The surface covered by this nanobody lies on the PpiC domain of the chaperone SurA from Burkholderia thailandensis. Strands, helices and loops all contribute to it, bringing aliphatic and aromatic side chains together with polar ones, several of them acidic. Every structure and outcome here came from a computational prediction, and none has been tested in the lab.

Target sequence: IVQTHVRHILLRVGEGKSESQARQQLIDIRRQIEAGGDFEKFARTYSQDGSASQGGDLGWISPGETVPEFERAMNALQDGQVSNPVRTEYGYHLIQVLG

Starting nanobody, numbered sequentially rather than by an antibody scheme: QVQLQESGGGLVQPGGSLRLSCAASGFTFSEDVMNWVRQAPEKGLEWVSAIDGGTGATYYKDSVKGRFTVSRDNAKNTLYLQMNSLKPEDAAQYYCAKSKYVPYMGGGYRGQGTQVTVSS

Structure prediction before any mutation:
């Protein structure tokens, strides 16, 4: 079984944040990370998942452990790559594969 | 050792209601994400709902929004799923599952399940 080490930043939709606002905020964050910004600091600042305090680190994910939309996006990434915003039933995610 | 035990399943007519319970032990119930997942015959595992213990946020699959309500009682280490307006497509073995964070469905930590049958 192949496991993937990933981290993410989650922005929830609703309760004052629209689909487009969440997506755009993640686009801006991704742009800054690609320009040298620190993913972990952005996750601590913005992510609405409990992993925020750990820099967004989700640990090692086995096939079938996550919702399908997240898994598809994760599996399309190369090591080190940061995704475009990804929609799941949780909200919008920025995903980075670490290994 | 993580232990999860589902109960409350049964046979119900379309439009009926059931309340599922999940008794939990062996972990810090109030901090983890608790998930409800289900599996129907001939189908794969399907995530249904979650409650994030740390943030209190609840999440639902679109097909159950407005009909199902996830909740928890931290004093009793018990997760609940109130299922209203049940449909034949909701029939499945229902599992509670724990995970540390979203977007996990909790695949490594599930109970034995409780069967929900919806028939006229």
């Amino acid at each position: 079984i192949v496991q993937t080490h990933v981290r993410h930043i989650l922005l929830r939709v609703g309760e004052g944040k629209s689909e487009s606002q969440a997506r755009q905020q993640l686009i801006d964050i991704r742009r800054q990370i690609e320009a040298g910004g620190d993913f972990e600091k952005f996750a601590r600042t913005y992510s609405q998942d409990g992993s925020a305090s750990q820099g967004g680190d989700l640990g090692w994910i086995s096939p079938g452990e996550t919702v399908p939309e997240f898994e598809r996006a994760m599996n399309a990434l190369q090591d080190g790559q940061v995704s475009n915003p990804v929609r799941t039933e949780y909200g919008y995610h920025l995903i980075q594969v670490l290994g | 050792q993580v232990q999860l035990q589902e109960s409350g399943g049964g046979l119900v007519q379309p439009g009926g209601s059931l309340r599922l319970s999940c008794a939990a032990s062996g972990f810090t119930f109030s901090e983890d994400v608790m998930n409800w997942v289900r599996q129907a015959p001939e189908k794969g595992l399907e995530w249904v709902s979650a409650i994030d213990g740390g943030t209190g946020a609840t999440y639902y699959k679109d097909s159950v929004k407005g009909r199902f309500t996830v909740s928890r009682d931290n004093a009793k280490n018990t997760l609940y799923l109130q299922m209203n307006s049940l449909k034949p497509e909701d029939a499945a073995q229902y599992y509670c599952a724990k995970s540390k964070y979203v977007p996990y469905m909790g695949g490594g930590y599930r109970g034995q399940g409780t069967q929900v049958t919806v028939s006229s």

At the start, most contacts came from the binder's CDR3 loop, Tyr101 through Met105. In CDR2, Ala57 rested on target Arg12 and Tyr59 on target Tyr90. From the framework, Trp47 hydrogen-bonded to that same tyrosine, and Lys61 formed a salt bridge with target Glu89. Each mutant was built on the current lead, initially this design, and compared with it.

Y59W with P103D made the nanobody a far poorer predicted binder. Binder Pro103 had nestled among target His8, Leu58, Thr66 and Phe70, with a backbone hydrogen bond to Val67. The mutant could not be placed reliably. A charge in that largely nonpolar hollow is a plausible cause, though the larger ring at binder position 59 may also have mattered.

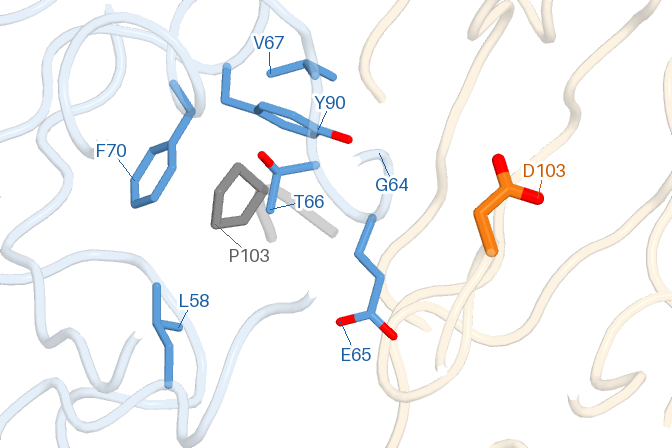
P103D overlaid on the earlier pose, with the old side chain gray, the new one orange, and target residues including Leu58, Val67 and Phe70 blue. Each close-up shows one of several predicted models, with close polar atoms joined by dashes; the discussion ignores those that don't recur across predictions.

According to the prediction, the A50M, Y101F mutant bound far worse than the current lead. Binder Ala50, in CDR2, had only grazed target Tyr90, while binder Tyr101 lay against target Asp49, Gly50, Ser51 and Leu58. With no trustworthy pose, crowding by methionine and loss of the tyrosine hydroxyl both remained possible explanations.

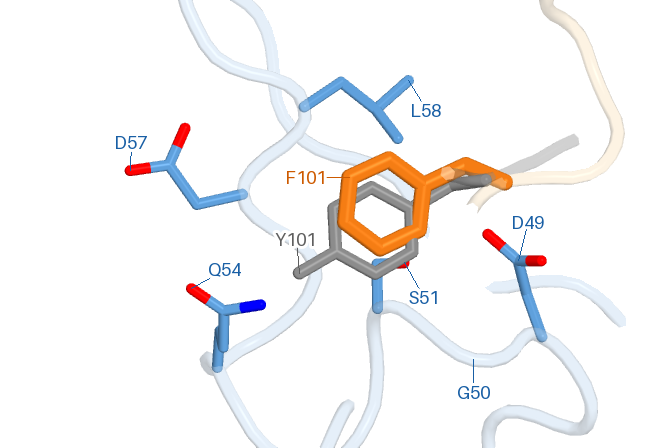
Y101F beside target Asp49, Gly50, Ser51 and Leu58.

Pairing A57D with V102N was predicted to reduce affinity sharply. Binder Val102 had packed against target Asp49 and Tyr90, making a backbone hydrogen bond to the former. Both mutations put polar groups where small nonpolar side chains had touched the target, and no convincing complex emerged.

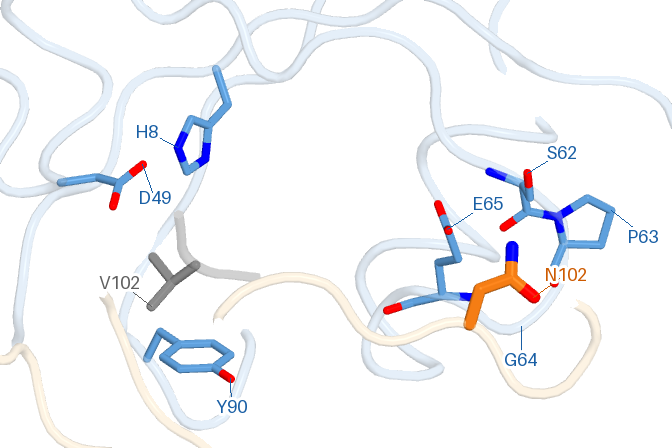
V102N overlaid on the earlier pose, near target His8, Asp49 and Tyr90.

For the Y59M, P103L mutant, computed binding strength shrank drastically, and the pose became uncertain. Leucine kept binder position 103 hydrophobic, so proline's compact, rigid ring may matter there. However, the aromatic ring that had met target Tyr90 disappeared at the same time.

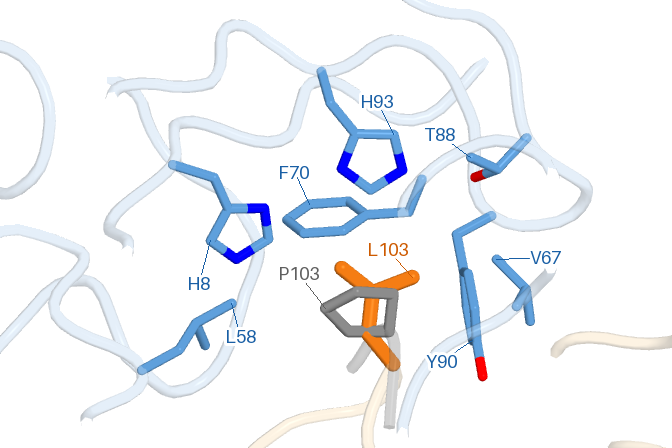
P103L among target His8, Leu58, Phe70 and Tyr90.

D32H with Y104V gave a roughly equivalent binder in the prediction, and the current lead stayed. Binder position 32, in CDR1, made no lasting contact either way. Binder Tyr104 had hydrogen-bonded to the backbone of target Leu58 and leaned on Ile61 and Glu65, whereas valine merely brushed that area. Binder Lys61 also lost its salt bridge. The contacts do not explain why these losses cost so little.

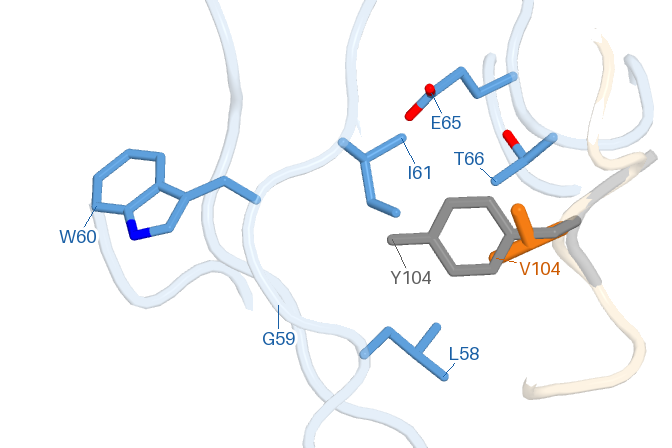
Y104V near target Leu58, Ile61 and Glu65.

The Y101K, M105E mutant was predicted to bind far worse. Binder Met105 had lain across target Thr66 and Val67, its backbone hydrogen-bonded to that of Glu65. Charged side chains probably replaced the packing of tyrosine and methionine poorly, but there was no dependable pose to inspect.

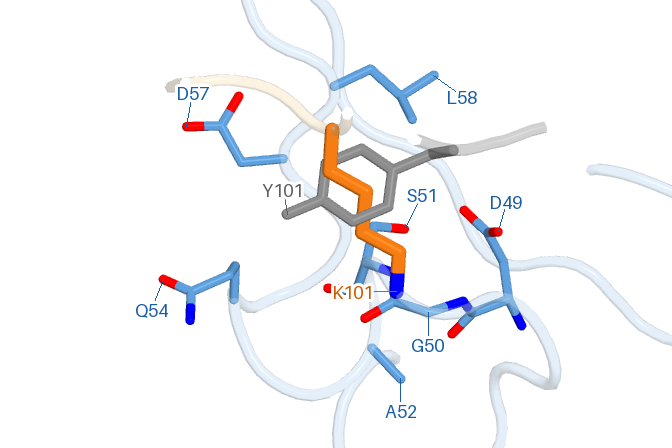
Y101K overlaid on the earlier pose, near target Asp49, Ser51 and Asp57.

Together, P103E and M105Q cut the expected affinity severely and left the binder's placement unresolved. Both brought polar groups to positions that had covered nonpolar surface, including target Leu58, Val67 and Phe70. Shedding water from such groups is costly, which may account for the result.

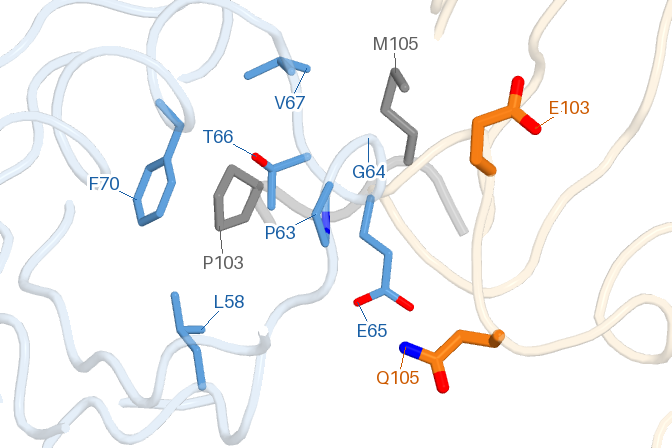
P103E and M105Q overlaid on the earlier pose, with target Leu58, Val67 and Phe70.

With Y59D and M105F, modelled binding strength fell steeply. One mutation removed the ring resting on target Tyr90, and the other put a stiffer side chain where methionine had met target Thr66 and Val67. No reliable structure showed which mattered more.

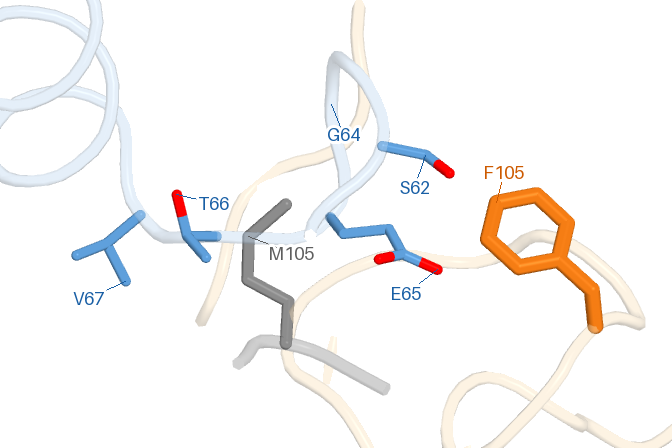
M105F overlaid on the earlier pose, beside target Glu65, Thr66 and Val67.

Y104D alone made the nanobody a far poorer predicted binder, without a well-defined pose. Valine had been tolerated here, so losing tyrosine's hydrogen bond was unlikely to be the whole story. More probably, a carboxylate was ill suited to sitting beside the target's nonpolar Ile61 and negatively charged Glu65.

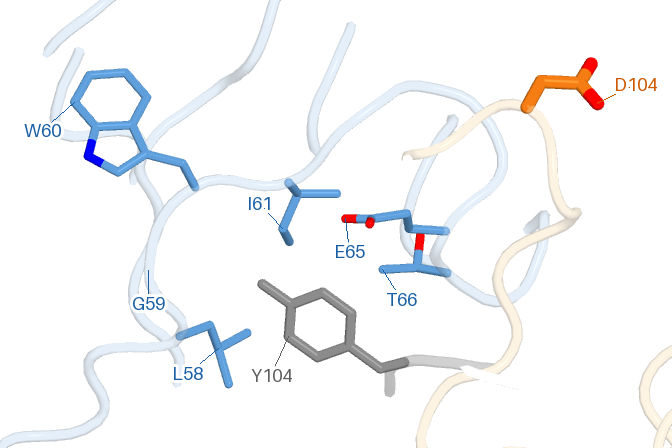
Y104D overlaid on the earlier pose, near target Leu58, Ile61 and Glu65.

According to the prediction, the G107S mutant bound better, and it became the current lead. This CDR3 glycine had no persistent contact, while serine lightly touched target Glu65, and binder Lys61 lost its salt bridge. Those changes hardly explain a gain. Serine may have helped by limiting the loop's flexibility.

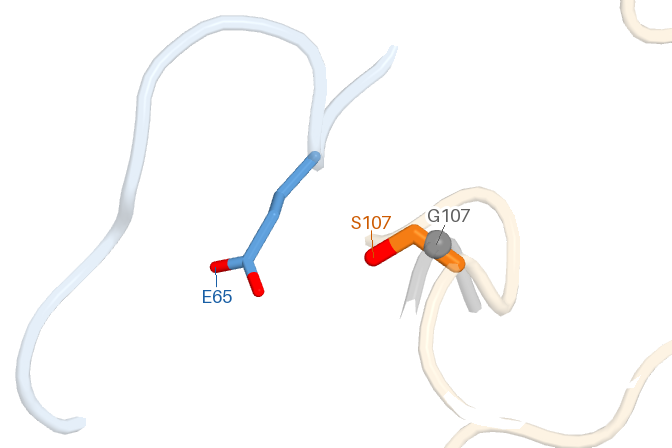
G107S next to target Glu65.

On this new background, P103M with M105F was predicted to reduce affinity greatly, and no credible pose formed. Both positions stayed hydrophobic, which suggests that shape also counts on the target surface around Leu58, Val67 and Phe70.

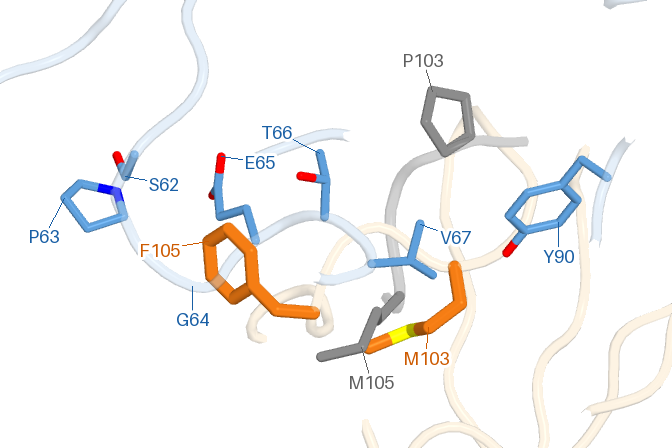
P103M and M105F overlaid on the earlier pose, with target Glu65, Val67 and Tyr90.

For M105F by itself, computed binding strength shrank. Phenylalanine kept the backbone hydrogen bond to target Glu65, but it packed against Gly64, Glu65 and Thr66 and left Val67. Binder Tyr101 also lost contact with target Asp49. In this version of the loop, the ring seemed to fit less well than methionine.

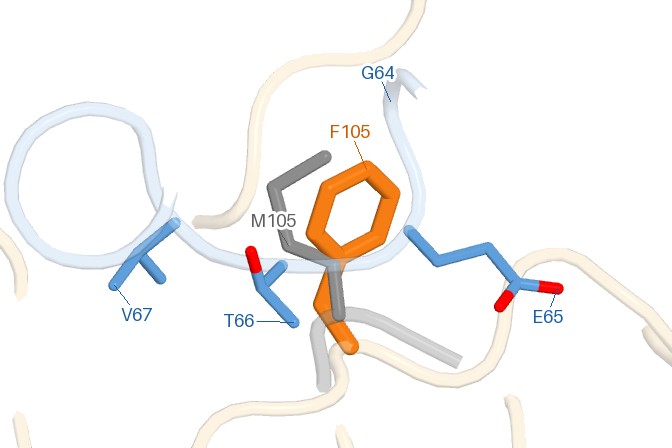
M105F against target Gly64, Glu65, Thr66 and Val67.

M105Q with S107R produced a far poorer predicted binder than the current lead. Glutamine retained methionine's contacts and added hydrogen bonds to the target backbone at Gly64 and Thr66, while arginine also bonded to Gly64. The contacts do not account for the drop, a reminder that extra hydrogen bonds need not repay the cost of taking polar groups out of water.

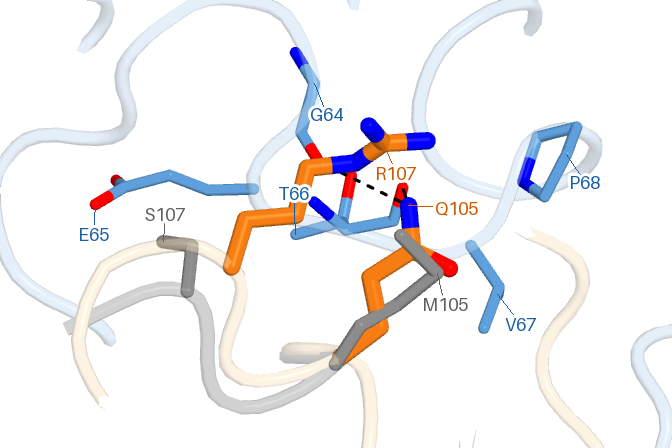
M105Q and S107R near target Gly64, Glu65 and Thr66.

The A57W mutant was modelled as binding about as well as the current lead and was not kept. Like alanine, tryptophan rested on target Arg12. There was apparently room for a large ring at this CDR2 position, but it found no new partner.

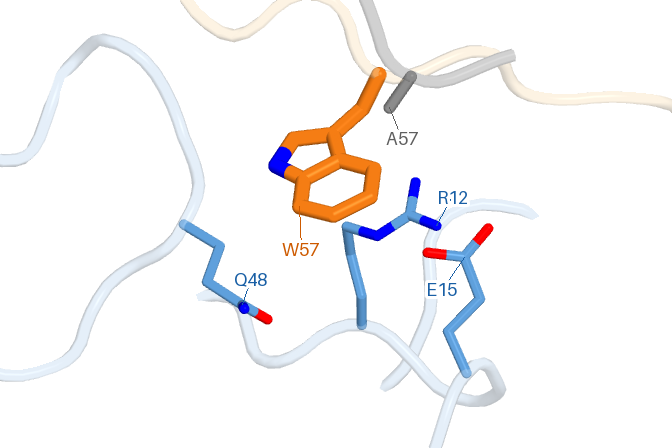
A57W with target Arg12, Glu15 and Gln48.

P103N with M105H was expected to lower affinity steeply compared with the current lead. Asparagine replaced the proline that had filled the hollow by target Leu58 and Phe70, and histidine replaced the methionine over target Val67. The pose was too uncertain to interpret, but more polar side chains probably suited these nonpolar patches badly.

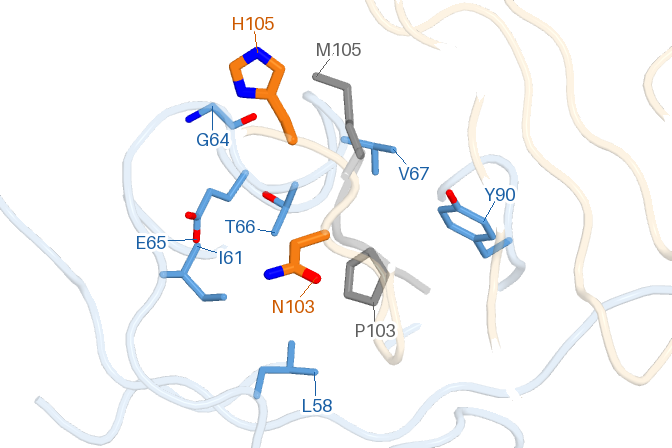
P103N and M105H near target Leu58, Glu65, Thr66 and Val67.

Y104L combined with M105F was predicted to strengthen binding, and both mutations joined Ser107 in the current lead. Leucine gave up tyrosine's hydrogen bond but stayed against target Ile61, and phenylalanine now reached target Val67 as well as Glu65 and Thr66. Binder Gly106 gained a backbone hydrogen bond with target Glu65, and binder Lys61 and Asp62 engaged target Glu89. Losses included the hydrogen bond from binder Trp47 to target Tyr90. Since M105F alone had hurt, the smaller neighbor may have let the loop settle in a way that suited the ring.

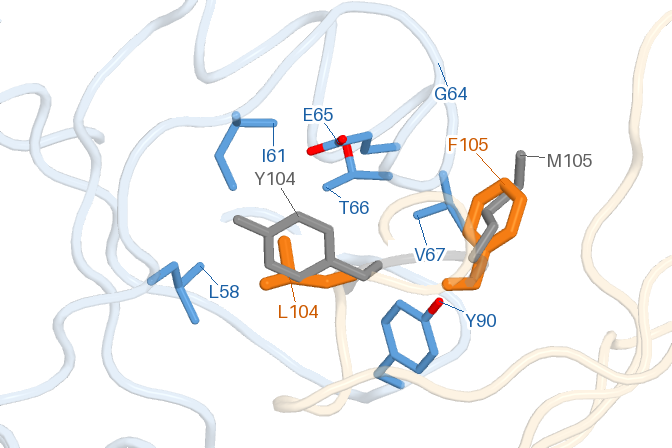
Y104L and M105F with target Ile61, Glu65, Thr66 and Val67.

G54R with A57W made the nanobody a better predicted binder, and both mutations were carried into the current lead. Binder Gly54, in CDR2, had made no regular contact, whereas arginine lay against target Gly50. Tryptophan now touched target Gln48 as well as Arg12, and binder Tyr101 regained its contact with target Asp49. A57W alone had made no clear difference on an earlier lead, so the gain may have come from the arginine, whose charge could suit the nearby Asp49, or from the pair acting together.

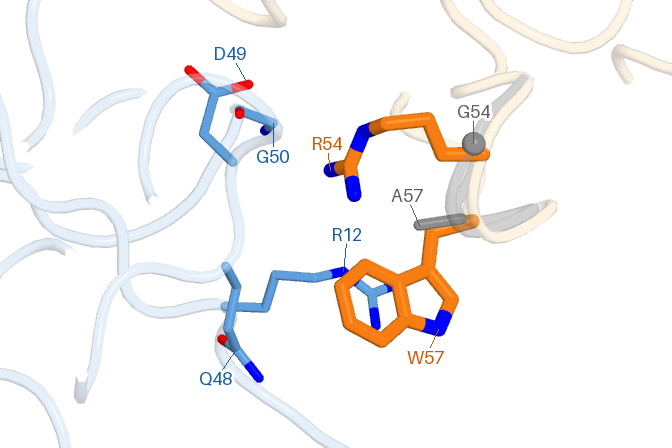
G54R and A57W beside target Arg12, Gln48, Asp49 and Gly50.

According to the prediction, the Y101L mutant bound far worse than the current lead. Leucine touched the same target residues as tyrosine had: Asp49, Gly50, Ser51 and Leu58. Nearby, though, binder Val102 lost its packing against target Leu10, and binder Leu104 came away from target Leu58. These small shifts only partly explain so large a drop. Tyrosine's flat ring and hydroxyl may have helped seat the whole loop.

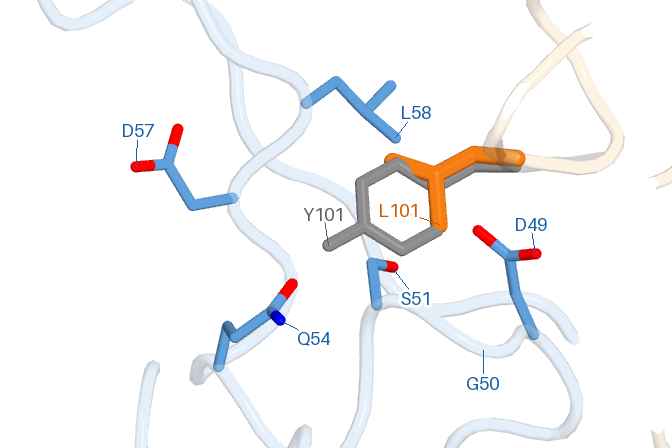
Y101L against target Asp49, Gly50, Ser51 and Leu58.

L104A with F105Y was predicted to reduce affinity heavily. Binder Leu104 had covered target Leu58 and Ile61, while alanine only skimmed target Glu65 and Thr66. Tyrosine kept phenylalanine's backbone hydrogen bond and its contacts with target Thr66 and Val67, but no longer packed against Glu65. Alanine was probably too short to cover the nonpolar patch, although the added hydroxyl next door may have contributed.

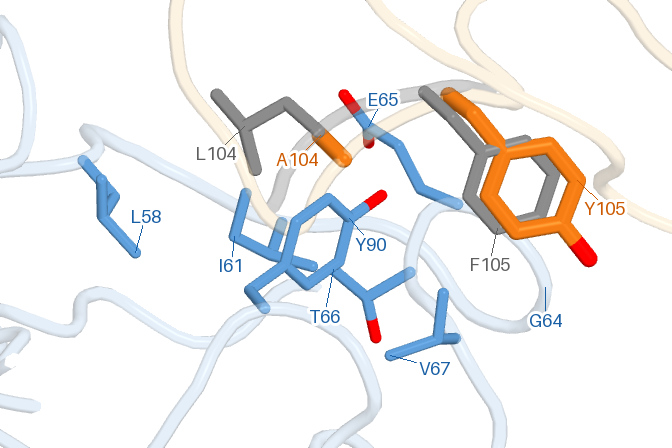
L104A and F105Y near target Leu58, Ile61, Glu65 and Val67.

The best design overall carried G54R, A57W, Y104L, M105F and G107S. It was predicted to bind far better than the starting nanobody, with a confidently modelled interface.

Final nanobody: QVQLQESGGGLVQPGGSLRLSCAASGFTFSEDVMNWVRQAPEKGLEWVSAIDGRTGWTYYKDSVKGRFTVSRDNAKNTLYLQMNSLKPEDAAQYYCAKSKYVPLFGSGYRGQGTQVTVSS

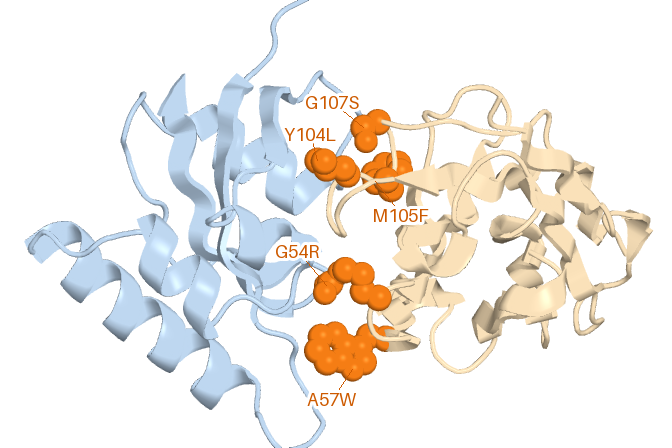
The whole final complex, with the target pale blue, the binder pale orange and the side chains that differ from the start as orange spheres.

For this target, the predictions favor a binder whose CDR3 lays uncharged, well-fitting side chains over the surface around target Leu58, Ile61, Val67 and Phe70, while its backbone hydrogen-bonds to target Asp49 and Glu65. Binder Tyr101 is worth keeping, since even leucine with the same contacts fared far worse. So are Val102 and the compact Pro103: every mutant that changed either did badly, although each carried a second mutation. Binder position 104 appears to want a nonpolar side chain larger than alanine, and position 105 a large hydrophobic one. The two are best chosen together, because phenylalanine at 105 was part of a gain only when it arrived with leucine at 104.

Around that core, the predictions favor serine at binder position 107, and Arg54 with Trp57 reaching target Gly50, Gln48 and Arg12. They also support keeping binder Trp47 and Tyr59 against target Tyr90, though neither was tested alone. The changes to avoid are charged or strongly polar side chains at binder positions 101 through 105, most clearly aspartate at 104, and bulkier replacements for Pro103.